The target is a Mor transcription activator family protein from Ectothiorhodospiraceae.

Target sequence: MMAQRSSSMACALADHIGHTATVRLLRAYGGRRLYIPVTIAPDHPIAAAIGYRACEPLAQRWGGKRLDIPADQTAILNMRNRLIVDQYLGGEPVRSLARRYGLSPRMIRKVLDAVGARGGGA

Starting minibinder: MSPSERILLAWIERMDALLDGAEKPSAAELREVFEAARREISDEESMAIFLILLHSAIEKRIRTASDERRPALEALKDSVIQALFPPDEEARRQ

Modelled complex:
């Protein structure tokens, strides 16, 4: 499940490279697929983003691999959609939800229809 | 390190320590600390990163939480979700 995988990667990053480097990696590369060199040179963009000291543990764990850096957008979108459904079932009209979340009414209906909350589909 | 980054990291570390501590803070105690962080973290990017990392930290602990501890963690998770997508207060009154 994408939300669970995103949570696992964020935890794994923090466990291996620490919170400071994780915050910086998320800022620089969030939502992107990032190749981690086996050896990260001091002038590599990753070293510039997270600090050179964090590059060793990053490369030790993930060197030679491509990482899907948490978009957090996927986890946020899943949380947003659950809130939309709950608020609709609580009585919020589609137009109000659209305004609240900055989405079109069509998009709100799509979110609701995906889980059958409107009773019109699956 | 910018002052914004220092504040963000301090709050991330404080929340992790609170979640990992031997003492089991109540839902009210967790909310109080969370709301203090929300008041101090001032920019939108730092707030989003804080909420994302806190959500991840809570989910990790929920997976192994006792039945006794889980409700307080679930309440904090709900607060994080509400902060990511705050309801429109005017729309709610209608």
């Amino acid at each position: 499940m994408m939300a669970q995988r995103s949570s696992s990667m964020a935890c794994a990053l923090a466990d291996h490279i620490g919170h400071t480097a994780t915050v910086r990696l998320l800022r620089a590369y969030g939502g992107r697929r990032l190749y981690i060199p086996v050896t990260i040179a001091p002038d590599h963009p990753i070293a510039a983003a997270i600090g050179y000291r964090a590059c060793e543990p990053l490369a030790q764990r993930w060197g030679g691999k491509r990482l899907d850096i948490p978009a957090d957008q996927t986890a946020i979108l899943n949380m947003r959609n659950r809130l939309i459904v709950d608020q609709y079932l609580g009585g919020e009209p589609v137009r109000s939800l659209a305004r609240r979340y900055g989405l079109s009414p069509r998009m709100i209906r799509k979110v609701l229809d995906a889980v059958g909350a409107r009773g019109g589909g699956a | 390190m910018s002052p914004s980054e220092r504040i963000l990291l301090a709050w991330i570390e404080r929340m992790d320590a609170l979640l990992d501590g031997a003492e089991k803070p109540s839902a009210a105690e967790l909310r109080e600390v969370f709301e203090a962080a929300r008041r101090e973290i001032s920019d939108e990017e730092s707030m989003a990163i804080f909420l994302i990392l806190l959500h991840s930290a809570i989910e990790k602990r929920i997976r192994t939480a006792s039945d006794e501890r889980r409700p307080a963690l679930e309440a904090l998770k709900d607060s994080v979700i509400q902060a990511l997508f705050p309801p429109d207060e005017e729309a709610r009154r209608q």

All structures and binding effects here are computed, not measured, and may be mistaken.

Problem: What happens when the binder's serine 46, in helix 3, goes to threonine and its loop phenylalanine 85 to leucine?

Solution: The pair is expected to hurt. Neither the start nor this mutant settles convincingly on the target, so contacts cannot explain why. The start remains the running best.

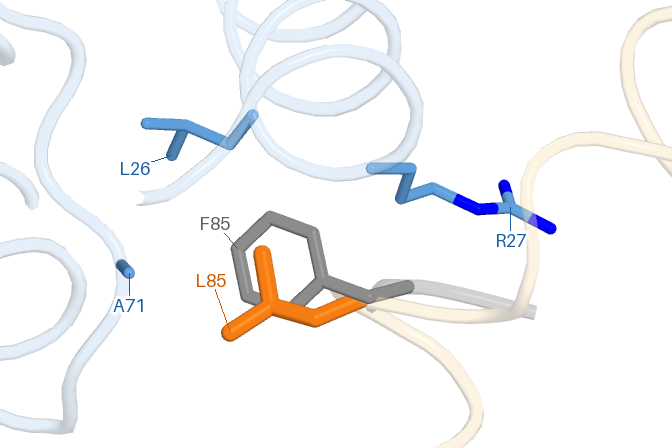
Phenylalanine 85 to leucine near target Leu26 and Arg27, with the old binder overlaid on the new pose (old side chain gray, new orange, target residues blue). In every panel, a dashed line is a polar contact in that particular model; the text counts only contacts that most of the models share.

Problem: How about glutamate 59 to glutamine in helix 3, with isoleucine 81 to arginine in helix 4?

Solution: This mutant underperforms in silico. It removes a negative charge and adds a positive one, but its placement stays uncertain. Neither change is kept.

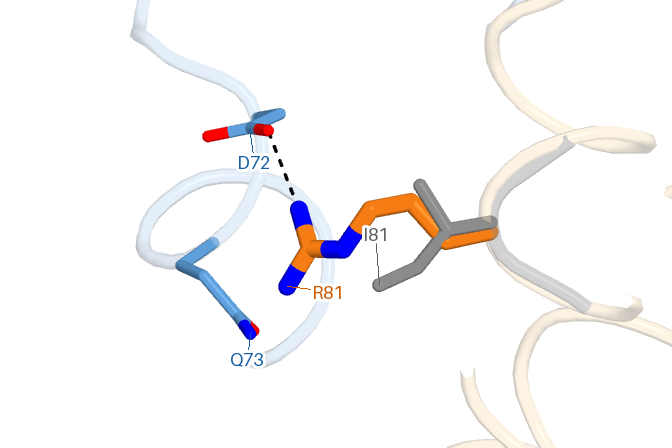
Isoleucine 81 to arginine, overlaid near target Asp72 and Gln73.

Problem: What of glutamate 59 to proline with phenylalanine 85 to tyrosine?

Solution: Binding is predicted to weaken. Proline may disrupt helix 3, though there is no reliable interface to inspect. The start stands.

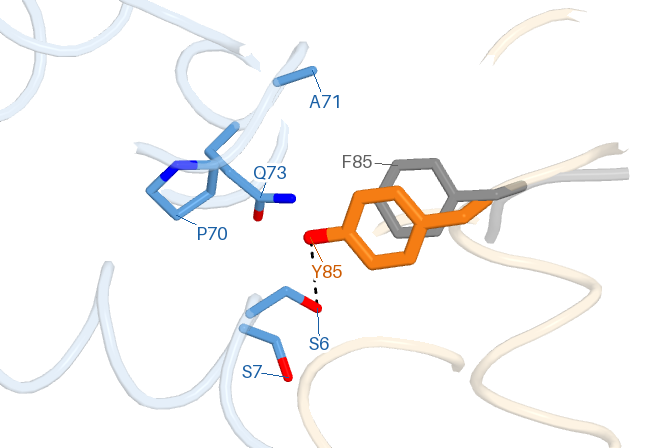
Phenylalanine 85 to tyrosine, overlaid near target Pro70, Ala71 and Gln73.

Problem: What follows from methionine 15 to leucine in helix 1, with glutamate 45 to methionine in helix 3?

Solution: The complex is predicted to be greatly stabilized. A credible binding position emerges, with Met45 against target Asp72 and Ile76, and Leu15 grazing target His19. Glutamate may have been repelled by Asp72, whereas neutral methionine can lie along Ile76, but the changes come together and share the credit. This becomes the running best.

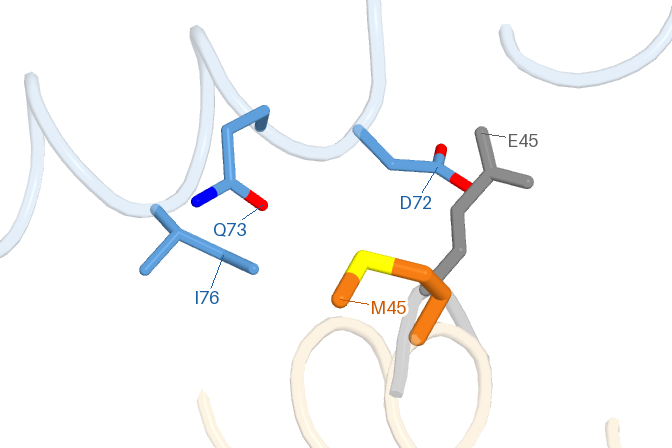
Glutamate 45 to methionine, overlaid near target Asp72, Gln73 and Ile76.

Problem: What does isoleucine 7 to threonine, in helix 1, do alongside methionine 45 to glutamate?

Solution: The mutant underperforms badly in silico. Met45's packing on target Asp72 and Ile76 gives way to uncertain docking, even with Leu15 present. That fits a clash of negative charges, although Ile7, which had no lasting target contact, may support the fold. Both changes are dropped.

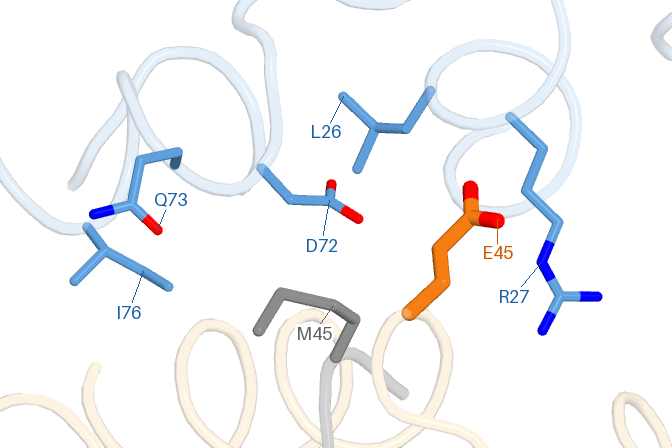
Methionine 45 to glutamate, with target Asp72, Gln73 and Ile76.

Problem: How does isoleucine 12 to alanine in helix 1 fare with arginine 92 to glutamine in the tail?

Solution: The pair is expected to help. Ile12 touched target His19, Thr20 and Val23, while Ala12 touches only His19. Yet the binder's Glu13 now rests on target Thr20, Leu15 packs against His19, and Asp16 hydrogen-bonds to His19's backbone. The smaller side chain may let helix 1 settle closer, although binder Lys60 loses its salt bridge to target Asp15. Position 92 holds no contact either way, but its contribution is not isolated. Both changes enter the running best.

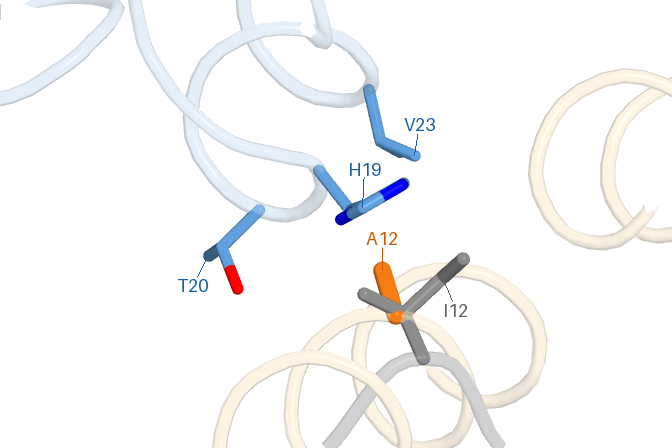
Isoleucine 12 to alanine, with target His19, Thr20 and Val23.

Problem: What about isoleucine 49 to methionine with glutamate 59 to glutamine, both in helix 3?

Solution: These changes are predicted to destabilize the complex. Met49 keeps isoleucine's contact with target Asp72 and also reaches Ala75. Gln59 gives up a salt bridge to target Arg82, but escapes the like charge of target Asp86. Either change could be responsible, and neither is kept.

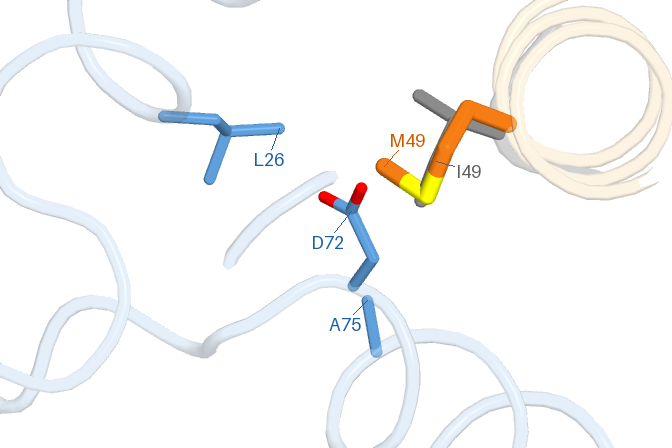
Isoleucine 49 to methionine, with target Asp72 and Ala75.

Problem: In helix 4, what comes of lysine 77 to arginine and glutamine 82 to leucine?

Solution: Predicted binding is essentially unchanged. Neither position engages the target consistently, before or after, which probably explains the indifference. The running best stays.

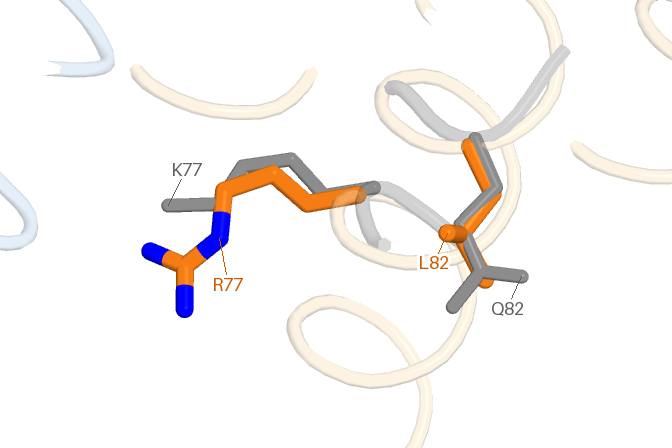
Glutamine 82 to leucine and lysine 77 to arginine, with no target residue close enough to draw.

Problem: And isoleucine 49 to methionine paired with lysine 77 to arginine?

Solution: The combination is expected to hurt. Met49 again adds target Ala75 to Asp72, Arg77 stays clear, and binder Glu5 gains a salt bridge to target Arg27. These contacts do not explain the setback. Since Arg77 seemed harmless before, suspicion falls on methionine, perhaps too flexible here. The mutant is set aside.

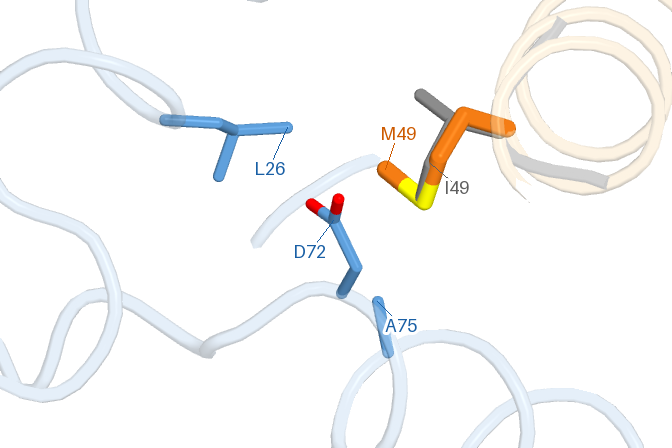
Isoleucine 49 to methionine, with target Leu26, Asp72 and Ala75.

Problem: What if helix 1 takes leucine 8 to valine and alanine 12 to valine?

Solution: Binding is predicted to weaken sharply. Leu8 lay against target Val23 and Ala12 against target His19, and now the binder has no dependable placement. Valine has less reach than leucine and suits helices less than either original residue. Both changes are discarded.

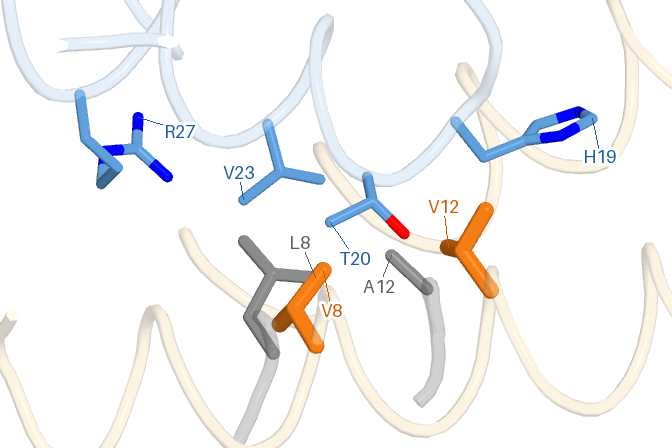
Alanine 12 to valine and leucine 8 to valine, overlaid on the earlier pose near target His19 and Val23.

Problem: What results from glutamate 13 to serine in helix 1, with glutamate 59 to glutamine?

Solution: The mutant performs about the same in silico. Position 13 trades packing on target Thr20 for a backbone hydrogen bond to it. Gln59 again loses both target Arg82's attraction and Asp86's repulsion, which may roughly cancel. That further implicates Met49 in the earlier pairing. The running best is retained.

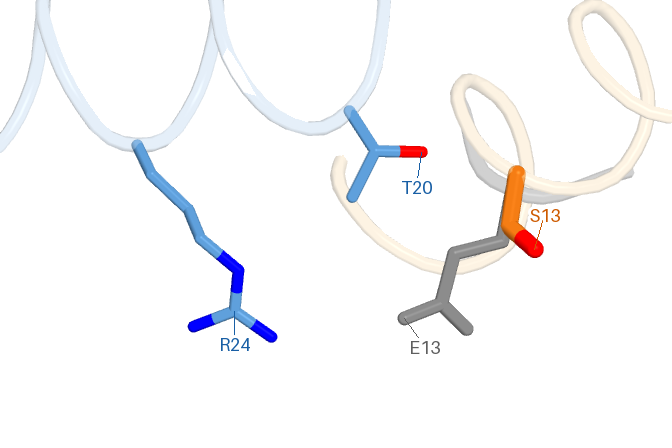
Glutamate 13 to serine, with target Thr20 and Arg24.

Problem: How does leucine 8 to valine do with alanine 12 to isoleucine?

Solution: The pair is expected to hurt severely. The fit against target Val23 and His19 dissolves into uncertainty. An earlier running best docked with Ile12 beside Leu8, so Val8 is the likelier cause, perhaps falling short of Val23. Neither change survives.

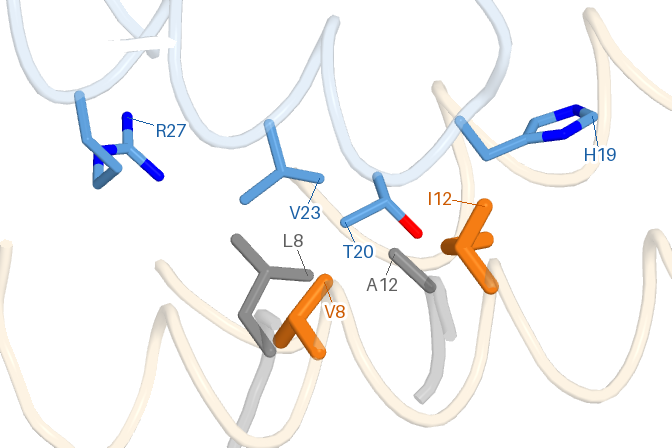
Alanine 12 to isoleucine and leucine 8 to valine, overlaid on the earlier pose near target His19 and Val23.

Problem: What about glutamate 5 to arginine in helix 1, with isoleucine 52 to methionine in helix 3?

Solution: Little difference is predicted. Arg5 loses glutamate's contact with target Arg27, plausibly through repulsion. Met52 keeps target Ala75, Ile76 and Met79 and adds Ala10, while binder Ile49 takes over from Met45 on Ile76. This greasy patch seems adaptable, though a gain and a loss could be cancelling. The running best holds.

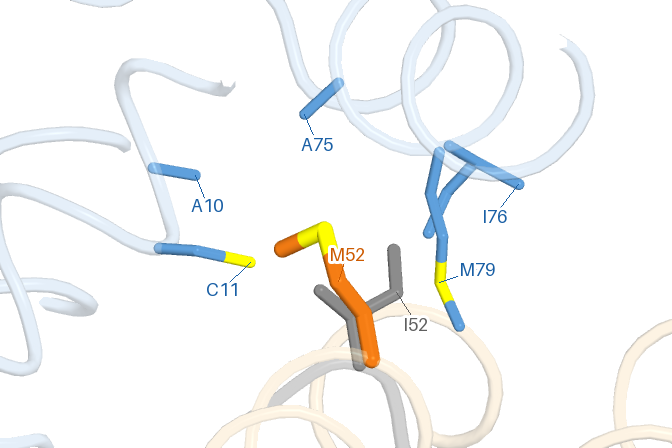
Isoleucine 52 to methionine, with target Ala10, Ala75, Ile76 and Met79.

Problem: What follows from alanine 12 to glutamine and isoleucine 52 to valine?

Solution: The complex is predicted to be strongly destabilized. Ala12 sat on target His19 and Ile52 on target Ala75, Ile76 and Met79, but the mutant cannot be placed with confidence. Polar glutamine may fit poorly, or valine may leave a gap. Both are dropped.

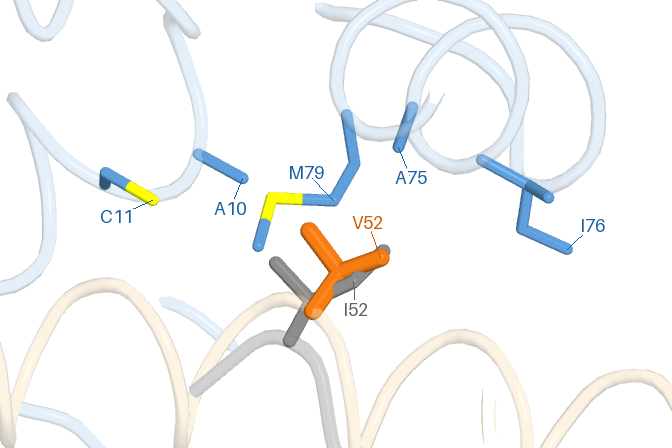
Isoleucine 52 to valine, overlaid on the earlier pose near target Ala75, Ile76 and Met79.

Problem: And isoleucine 52 to leucine with isoleucine 81 to valine?

Solution: The computed result is roughly a tie. Leu52 covers the same target Ala75, Ile76 and Met79, and Val81 still meets target Leu83. Binder Ile49 again replaces Met45 on Ile76. Similar hydrophobic side chains appear to serve, and the running best stays.

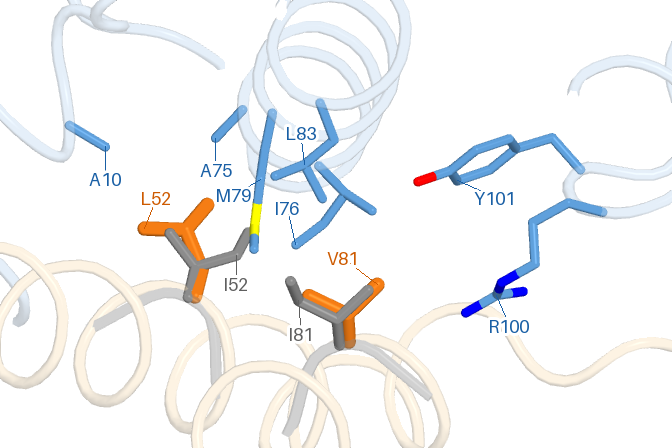
Isoleucine 52 to leucine and isoleucine 81 to valine, with target Ile76, Met79 and Leu83.

Problem: What do leucine 8 to isoleucine and leucine 9 to methionine do in helix 1?

Solution: They underperform by a wide margin in silico. Both leucines pressed on target Val23, with Leu9 also on Arg24, and the docking now becomes unreliable. Hydrophobicity is preserved, so shape probably matters: isoleucine, like valine, branches next to the backbone. Met9 may contribute too, and neither is kept.

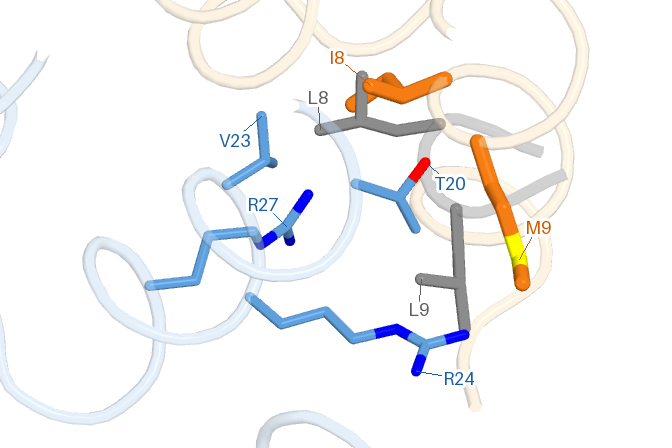
Leucine 9 to methionine and leucine 8 to isoleucine, with target Val23 and Arg24.

Problem: How about glutamate 13 to leucine with glutamine 92 to aspartate?

Solution: A large loss of binding is predicted. Glu13 rested on target Thr20, Gln92 had no regular partner, and the mutant finds no clear position. Since serine was tolerated at 13, this spot may prefer polar residues, though Asp92 cannot be cleared. The mutant is discarded.

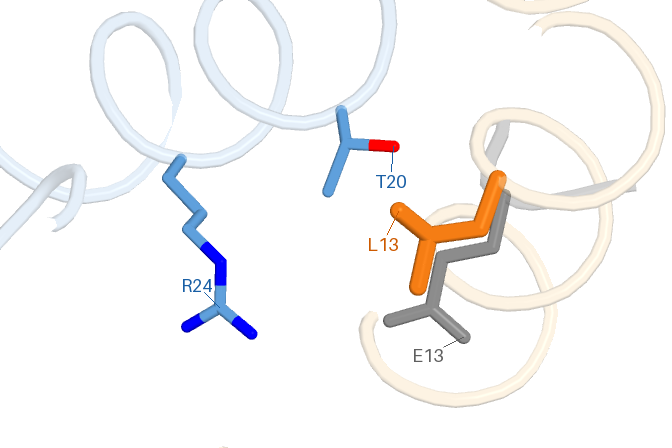
Glutamate 13 to leucine, overlaid on the earlier pose near target Thr20 and Arg24.

Problem: What comes of leucine 9 to asparagine with methionine 45 to arginine?

Solution: The changes are expected to hurt. Asn9 only brushes target Val23 and Arg24, where leucine packed. Met45 lay along target Asp72, Gln73 and Ile76, but Arg45 merely skims Asp72 despite their opposite charges. New salt bridges, from binder Glu13 to target Arg24 and binder Lys60 to target Asp15, apparently cannot replace that packing. Neither change is kept.

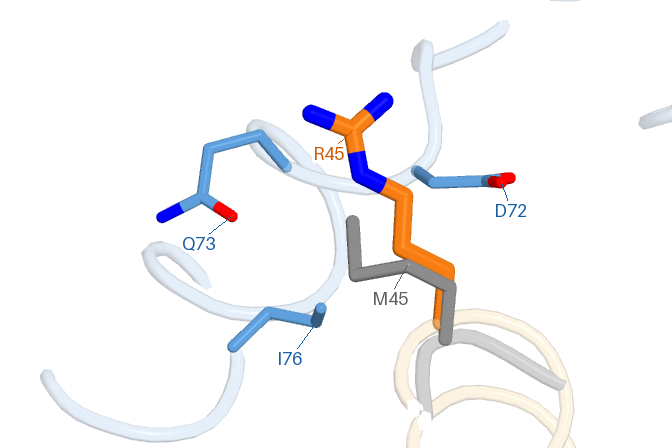
Methionine 45 to arginine, with target Asp72, Gln73 and Ile76.

The overall best carries isoleucine 12 to alanine, methionine 15 to leucine, glutamate 45 to methionine and arginine 92 to glutamine. It far outperforms the start in silico and has a confidently modelled interface.

Final sequence: MSPSERILLAWAERLDALLDGAEKPSAAELREVFEAARREISDEMSMAIFLILLHSAIEKRIRTASDERRPALEALKDSVIQALFPPDEEAQRQ

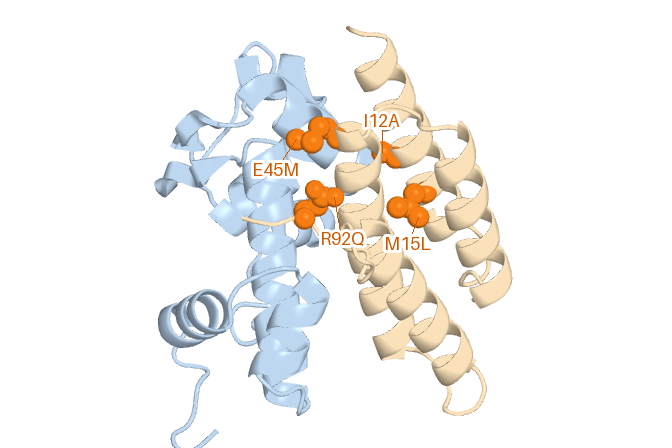
The final complex, with the target pale blue, the binder pale orange and side chains that differ from the start as orange spheres.

The predictions favor a binder that grips two patches. On helix 1, they favor leucines at 8 and 9 against target Val23, a small Ala12 and Leu15 against target His19, a polar residue at 13 beside target Thr20, and Asp16 hydrogen-bonding to His19 and Thr20.

At the second patch, they favor hydrophobic cover for target Ala75, Ile76 and Met79, supplied by Met45, Ala48 and isoleucine, leucine or methionine at 52, with Ile49 beside target Asp72. Isoleucine or valine at 81 meets target Leu83, while Phe85 lies against target Ile76, Met79, Arg80, Leu83 and Tyr101. The salt bridge from binder Glu59 looks optional.

Although every change was tested in a pair, the predictions argue against charge at 45, valine or isoleucine at 8, and methionine at 49. More tentatively, they disfavor asparagine or methionine at 9, valine or glutamine at 12, leucine at 13 and valine at 52. Well-shaped packing appears to matter more here than extra salt bridges.